# Editing a nanobody against a Trichomonas vaginalis Sm protein

A helical phenylalanine, met by both framework and loop residues of a nanobody (VHH), is the most distinctive feature of this site on an Sm protein from Trichomonas vaginalis. All structures and binding effects described here come from computation rather than laboratory measurement.

Target sequence: MSAEDAMTGFLQATLQKPTHVVLSTGSQLIGTLCTIDALFNLVLRDAVEMSNGNEVGKYQSIFIRGNQVVHVATAD

Starting nanobody: QVQLQESGGGLVQAGGSLKLSCTASGLADSIFAIGWFRQIARKKREFVASIFARIGLTNYLDSVKGRFIISRDDAKNTLYLQMNSLKPEDTAVYYCAALVSLRGGGGPTFTTYWGQGTQVTVSS

This is the structural model for those sequences.
């Protein structure tokens, strides 16, 4: 089994899925996961930011620094 | 270097359960993602389940969702796959695989490690 097969399998199973991100600030983002890199930096598209139960932002595309990420889960 | 060793395979009747283990040794603290693939006879190896280190994101092959549960014990450097409600079509060699990242990368650079596989056979 080649290295490309494993990476492709992990990424295809993970990308383009509804995704819930919990940030160290306590805010949450829900959007479509477009990229994840080795530092756990994320890009979400069509994302909604929630803080204390209130919508505080909408983003066509948002970059999230990996060091701000506490937890990630599928949103569906 | 990371070495992966699977265990827990065997023969089980349809509807039964098995729990697979994959123990990682060597430089396991650099694992970015780790998971399970399977090779069904006469087919290409297919993704089954994964977990990403630190952030806890899990994903599953659609046909195993709700039946298989991936988990990790960091203290033991061991990955598990709890397989429930097994079906004959789950018969395969199951492989543990890990993506290991270089620290401080300016872009993704991964090395892939594979275990040697463990046979799961589900009889009807």
């Amino acid at each position: 089994m080649s290295a490309e097969d494993a990476m492709t399998g992990f990424l295809q199973a993970t990308l383009q899925k509804p995704t819930h991100v919990v940030l160290s600030t306590g805010s949450q983002l829900i959007g479509t996961l477009c990229t994840i890199d080795a530092l756990f930096n994320l890009v979400l598209r069509d994302a909604v930011e929630m803080s204390n139960g209130n919508e505080v932002g909408k983003y066509q595309s948002i970059f999230i620094r990996g060091n701000q990420v506490v937890h990630v889960a599928t949103a569906d | 270097q990371v070495q992966l060793q699977e265990s827990g395979g065997g023969l089980v009747q349809a509807g039964g359960s098995l729990k697979l283990s994959c123990t990682a040794s060597g430089l396991a603290d650099s694992i970015f993602a780790i998971g399970w693939f399977r090779q069904i006879a006469r087919k290409k190896r297919e993704f089954v389940a994964s977990i990403f280190a630190r952030i806890g994101l899990t994903n599953y092959l659609d046909s195993v969702k709700g039946r298989f549960i991936i988990s990790r014990d960091d203290a033991k450097n061991t990955l598990y796959l709890q397989m429930n409600s097994l079906k004959p079509e789950d018969t395969a060699v199951y492989y543990c695989a890990a993506l290991v990242s270089l620290r401080g990368g300016g872009g993704p650079t991964f090395t892939t490690y594979w275990g040697q596989g463990t046979q799961v056979t589900v009889s009807s």

Numbering is sequential along each chain and follows no antibody scheme. The phenylalanine is target Phe10, initially surrounded by binder Phe37, Phe47, Ser50 and Leu99. CDR2 reaches the target strand around Val72, while CDR1 lies against target Ile36, Asp37, Ala38 and Phe40. Each step edits the parent, meaning the best design so far.

## 1. F32R, F52W and T109E

Together, F32R, F52W and T109E are predicted to boost binding, and the variant becomes the parent. In CDR1, Arg32 gives up the phenylalanine's contacts with target Ile36 and Asp37, keeps Ala38 and Phe40, and hydrogen-bonds to the Ala38 backbone. In CDR2, Trp52 trades target Phe40 for Leu11, keeps Thr14 and Ile36, and adds a hydrogen bond to Thr14. Its indole offers a wider nonpolar face and a donor that phenylalanine lacks.

Glu109 in CDR3 only grazes target Ala38, although neighbouring Pro108 gains a backbone hydrogen bond to that residue. No single edit can be credited.

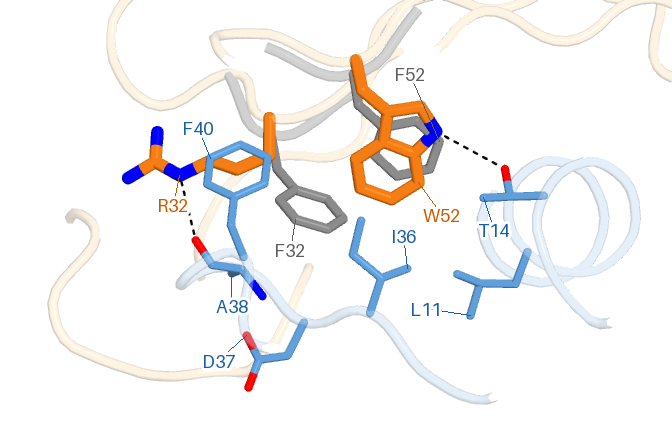
F52W and F32R near target Leu11, Thr14, Ile36, Ala38 and Phe40, with old side chains gray, new ones orange and target residues blue. These views use one predicted model apiece and draw its polar contacts as dashes; the discussion ignores those that don't recur across predictions.

## 2. D29S

D29S leaves the ranking essentially unchanged, and the parent stays. Neither aspartate nor serine at this CDR1 position makes lasting contact with the target, which probably explains why removing the charge matters little.

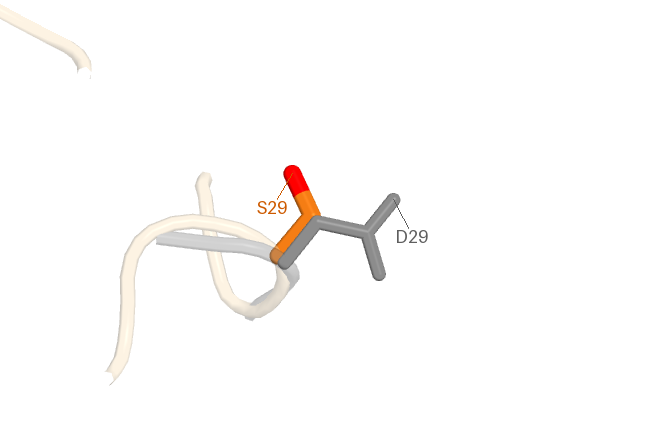
D29S, with no target residue close enough to be drawn.

## 3. D29S, W52F and F110L

The combination of D29S, W52F and F110L ranks far lower and is dropped. No reliable binding pose emerges. Phenylalanine cannot supply Trp52's hydrogen bond to target Thr14, and leucine removes the CDR3 ring that rests on target Asp37 and Ala38. Since D29S alone is neutral, the aromatic edits are the likelier causes.

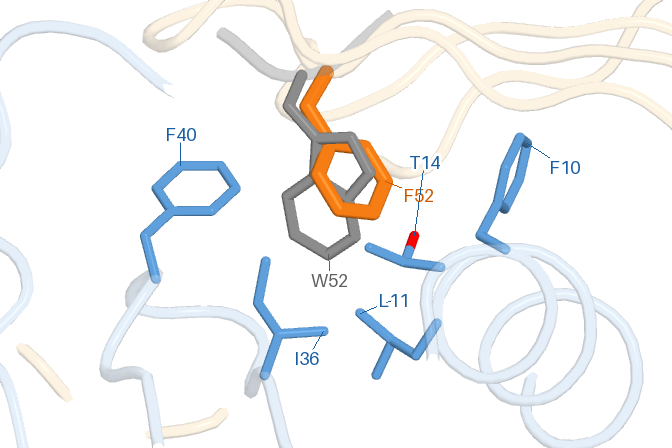
W52F among target Phe10, Leu11, Thr14, Ile36 and Phe40.

## 4. P108H

With P108H, predicted binding is about the same, so proline is retained. The CDR3 histidine keeps the backbone hydrogen bond to target Ala38, adds one to Asp37 and touches Leu39, while binder Arg45 loses target Met1. A new polar contact may merely repay the cost of displacing water.

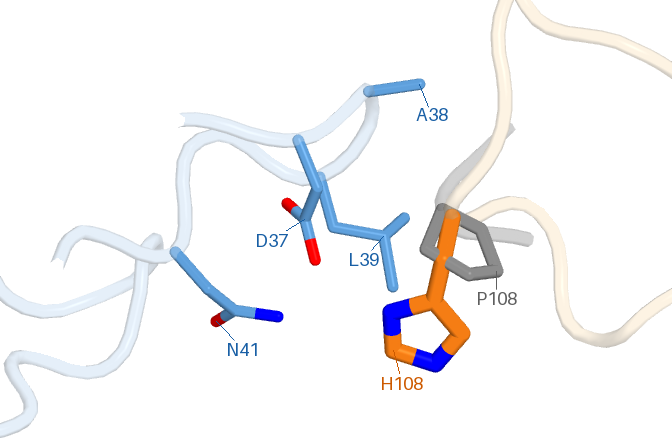
P108H beside target Asp37, Ala38, Leu39 and Asn41.

## 5. G35Y

G35Y is predicted to diminish binding sharply and is discarded. Gly35, at the end of CDR1, lies just within reach of target Phe10, and the variant cannot be placed with confidence. Tyrosine probably fills space that the target's ring needs.

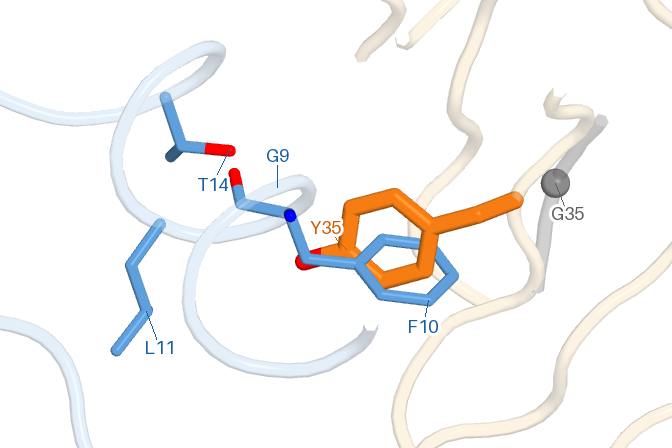
G35Y laid onto the parent's pose, near target Gly9, Phe10, Leu11 and Thr14.

## 6. W52Y, G106N and G107D

A variant carrying W52Y, G106N and G107D ranks far below the parent, which stands. Its pose is uncertain. Tyrosine changes both the ring shape and the donor position facing target Thr14. The CDR3 glycines skim target Leu39, where larger polar residues may fit poorly or restrict the loop. These effects cannot be separated.

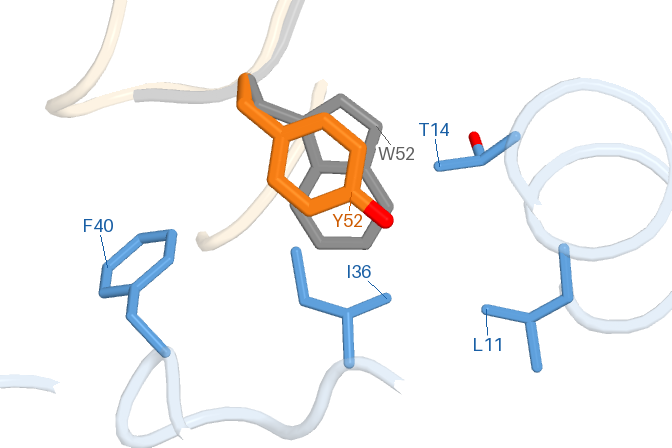
W52Y laid onto the parent's pose, near target Leu11, Thr14, Ile36 and Phe40.

## 7. A98W

For A98W, the prediction is greatly diminished binding, and alanine stays. Ala98, at the base of CDR3, brushes target Phe10, whereas tryptophan makes no persistent target contact. Its bulk may disturb the loop, although the contacts do not establish a cause.

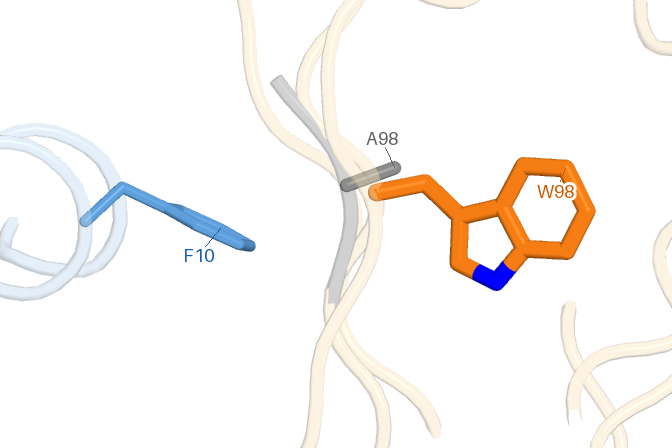
A98W near target Phe10.

## 8. T112G

T112G ranks higher and becomes the new parent. Thr112 in CDR3 lies against target Ala3, Ala6 and Met7 and hydrogen-bonds to the Ala3 backbone; glycine only brushes the alanines. Elsewhere, binder Tyr95 gains target Met1, Leu99 gains Ala6 and Pro108 gains Leu39, while Asn59 loses its packing against Ala13. Removing the branched side chain may let the target's N-terminal helix settle more favorably, outweighing the lost hydrogen bond.

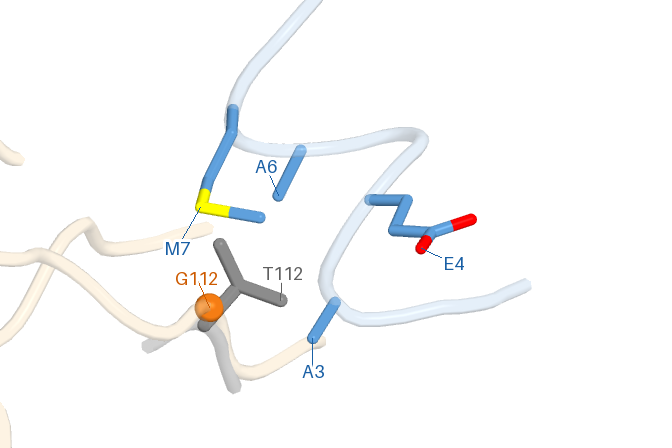
T112G beside target Ala3, Glu4, Ala6 and Met7.

## 9. E109T, T111E and G112S

The CDR3 edits E109T, T111E and G112S are predicted to diminish binding and are not kept. Residue 109 still grazes target Ala38, and Glu111 loses threonine's faint contact with Ala3 and Met7. Ser112 touches target Ala6 and hydrogen-bonds to Asp5, but binder Tyr95 loses Met1, Leu99 loses Ala6, and Trp114 loses its hydrogen bond to the Ser2 backbone. Restoring a side chain at 112 may displace the helix, though the added glutamate could also disfavor this acidic segment.

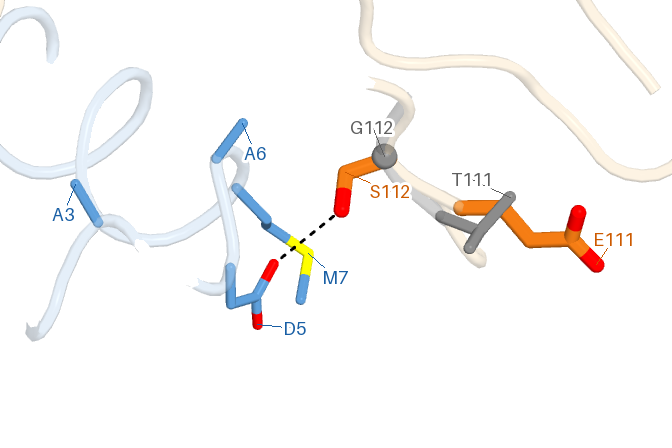
G112S and T111E near target Ala3, Asp5, Ala6 and Met7.

## 10. W52F, F110Y and T111P

Combining W52F, F110Y and T111P gives a much lower rank, so the parent remains. No dependable pose is found. Trp52's donor to target Thr14 is again removed, a hydroxyl joins the ring that contacts target Met7, Asp37 and Ala38, and proline constrains CDR3. The starting design has a defined interface with Phe52, so that edit alone may not explain the result.

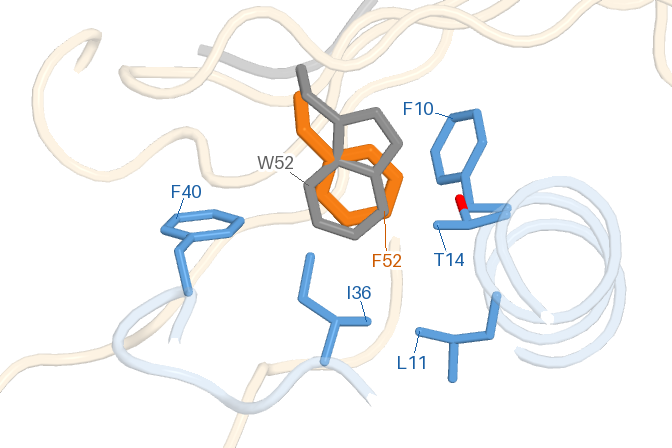
W52F near target Phe10, Leu11, Thr14, Ile36 and Phe40.

## 11. S101Q

S101Q has no clear effect on predicted binding and is not carried forward. The longer CDR3 side chain turns a glancing contact with target Ala38 into packing, while binder Leu99 loses target Ala6. The changes may offset each other.

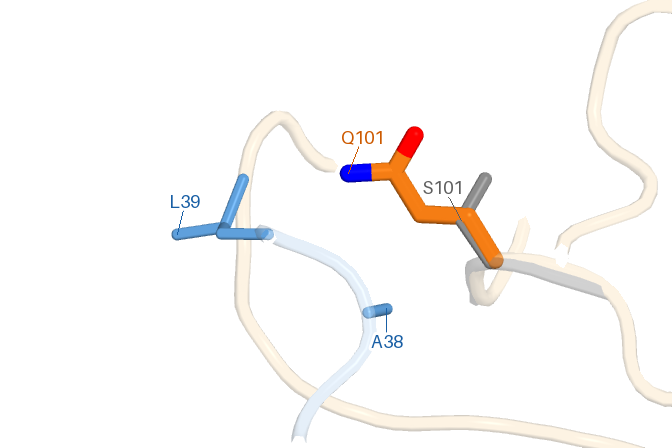
S101Q beside target Ala38 and Leu39.

## 12. L57D, L99P and P108G

Taken together, L57D, L99P and P108G are predicted to diminish binding severely and are set aside. The variant has no trustworthy pose. In the parent, binder Leu57 covers target Val72 and Ala73, Leu99 meets Ala6, Met7 and Phe10, and Pro108 meets Asp37 and Leu39. Aspartate brings charge to a nonpolar patch, while the other edits remove packing surface and alter CDR3 flexibility. Any of these could be responsible.

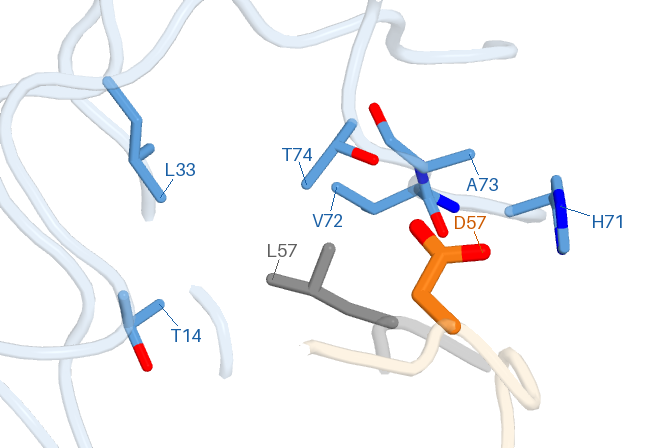
L57D laid onto the parent's pose, near target Leu33, His71, Val72 and Ala73.

## 13. I55V

I55V ranks level with the parent, which is kept. Like isoleucine, the CDR2 valine contacts target Phe40, Val69 and Val72, and its backbone hydrogen-bonds to His71 and Val72. A slightly smaller branched hydrophobic residue appears sufficient.

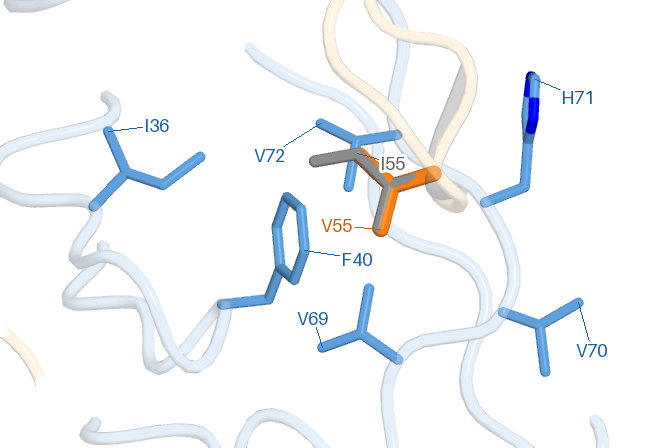
I55V among target Phe40, Val69, His71 and Val72.

## 14. G106P

Predicted binding holds steady with G106P, and the parent is unchanged. Both residues only skim target Leu39, though binder Pro108 loses its contact there. This CDR3 position seems to tolerate a rigid residue without benefiting from it.

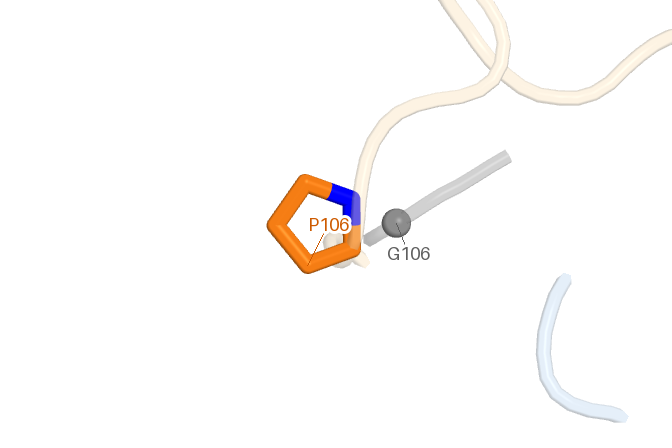
G106P, with no target residue near enough to be shown.

## 15. R32V

R32V ranks about the same, so arginine stays. Valine keeps the packing against target Ala38 and Phe40 but loses the hydrogen bond to the Ala38 backbone, while binder Phe110 gains target Leu11. Neither that bond nor the positive charge appears essential.

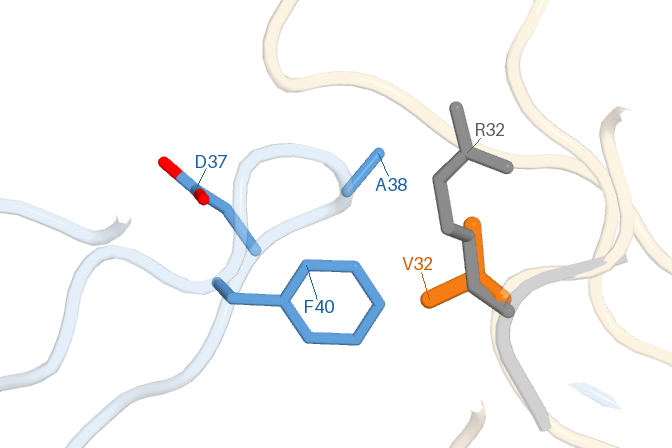
R32V beside target Asp37, Ala38 and Phe40.

## 16. S101L, F110L and G112S

With S101L, F110L and G112S, the design ranks lower and is not adopted. Leu101 stays marginal to target Ala38, Leu110 keeps Ala38 but loses Met7 and Asp37, and Ser112 just reaches Ala6. Binder Phe37 gains target Ala6, while Arg32 loses its packing against Ala38.

As in step 9, binder Tyr95 loses target Met1 and Leu99 loses Ala6. The repetition suggests a cost from serine, although the missing ring at 110 may contribute.

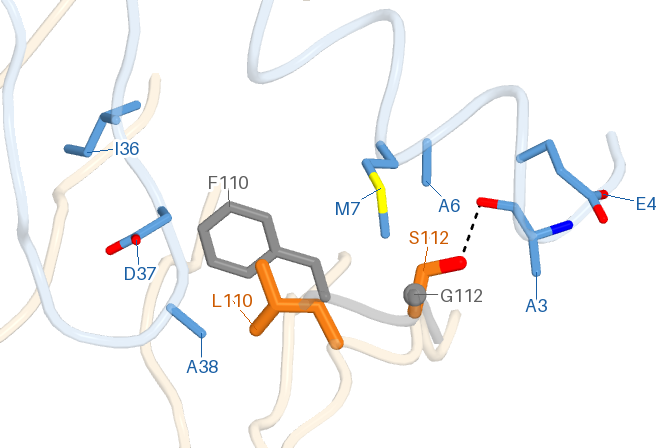
F110L and G112S near target Ala3, Ala6, Met7, Asp37 and Ala38.

## 17. A33F

A33F falls far lower in rank and is discarded. Ala33 in CDR1 sits directly against target Phe10, and the phenylalanine variant yields no reliable pose. As at binder position 35, an added ring probably crowds out the target's own.

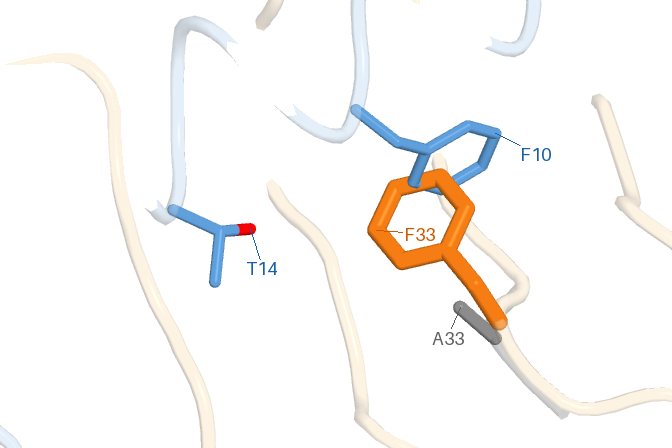
A33F laid onto the parent's pose, near target Phe10 and Thr14.

## 18. L99F

L99F is predicted to diminish binding greatly, and leucine is retained. The CDR3 phenylalanine keeps target Met7 and Phe10 but exchanges Ala6 for Leu11, and binder Pro108 loses target Leu39. These modest shifts do not explain so large a drop; the flat, rigid ring may fit the helix less well.

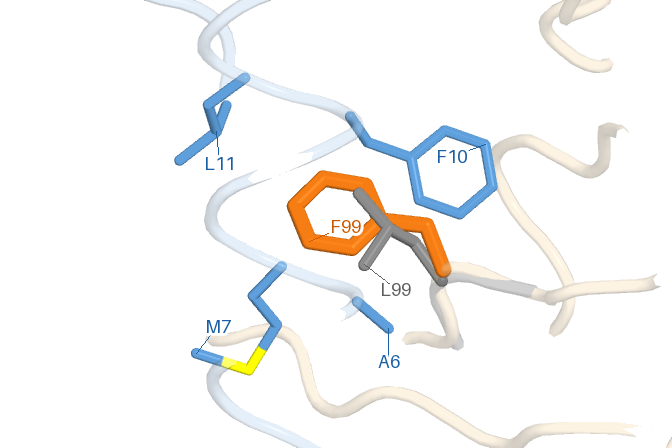
L99F among target Ala6, Met7, Phe10 and Leu11.

## The final design and what the target favors

The best design comes from step 8 and carries F32R, F52W, T109E and T112G. It ranks far higher than the start, and its interface is predicted with confidence.

Final nanobody: QVQLQESGGGLVQAGGSLKLSCTASGLADSIRAIGWFRQIARKKREFVASIWARIGLTNYLDSVKGRFIISRDDAKNTLYLQMNSLKPEDTAVYYCAALVSLRGGGGPEFTGYWGQGTQVTVSS

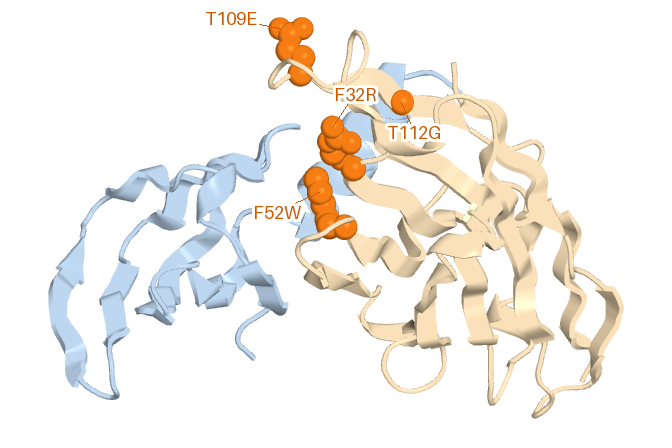
The final complex, with the target pale blue, the binder pale orange and side chains that differ from the start as orange spheres.

The predictions favor a hydrophobic pocket that leaves room for target Phe10, lined by binder Ala33, Phe37, Ser50, Ala97 and Leu99. Along the same helix, they favor glycine at binder position 112 and leucine at 99, with framework Tyr95 and Trp114 meeting the target's N-terminus and Arg45 forming a salt bridge to target Asp5. Tryptophan at 52 and phenylalanine at 110 also appear preferred, though both are tested only in combinations.

At the target strand, the favored design pairs the backbones of binder residues 55 and 57 with Val72 and covers it with aliphatic side chains; isoleucine or valine serves at 55. Binder Arg54 hydrogen-bonds to the backbone of target Gly66 and Val69, and the backbone of binder residue 108 bonds to target Ala38. Binder positions 29, 32, 101, 106 and 108 each tolerate the single edit tried.

The predictions most clearly disfavor aromatic bulk at binder positions 33, 35, 98 and 99, all near target Phe10. They also give no support to adding a hydrogen bond for its own sake, especially where the surrounding packing suffers.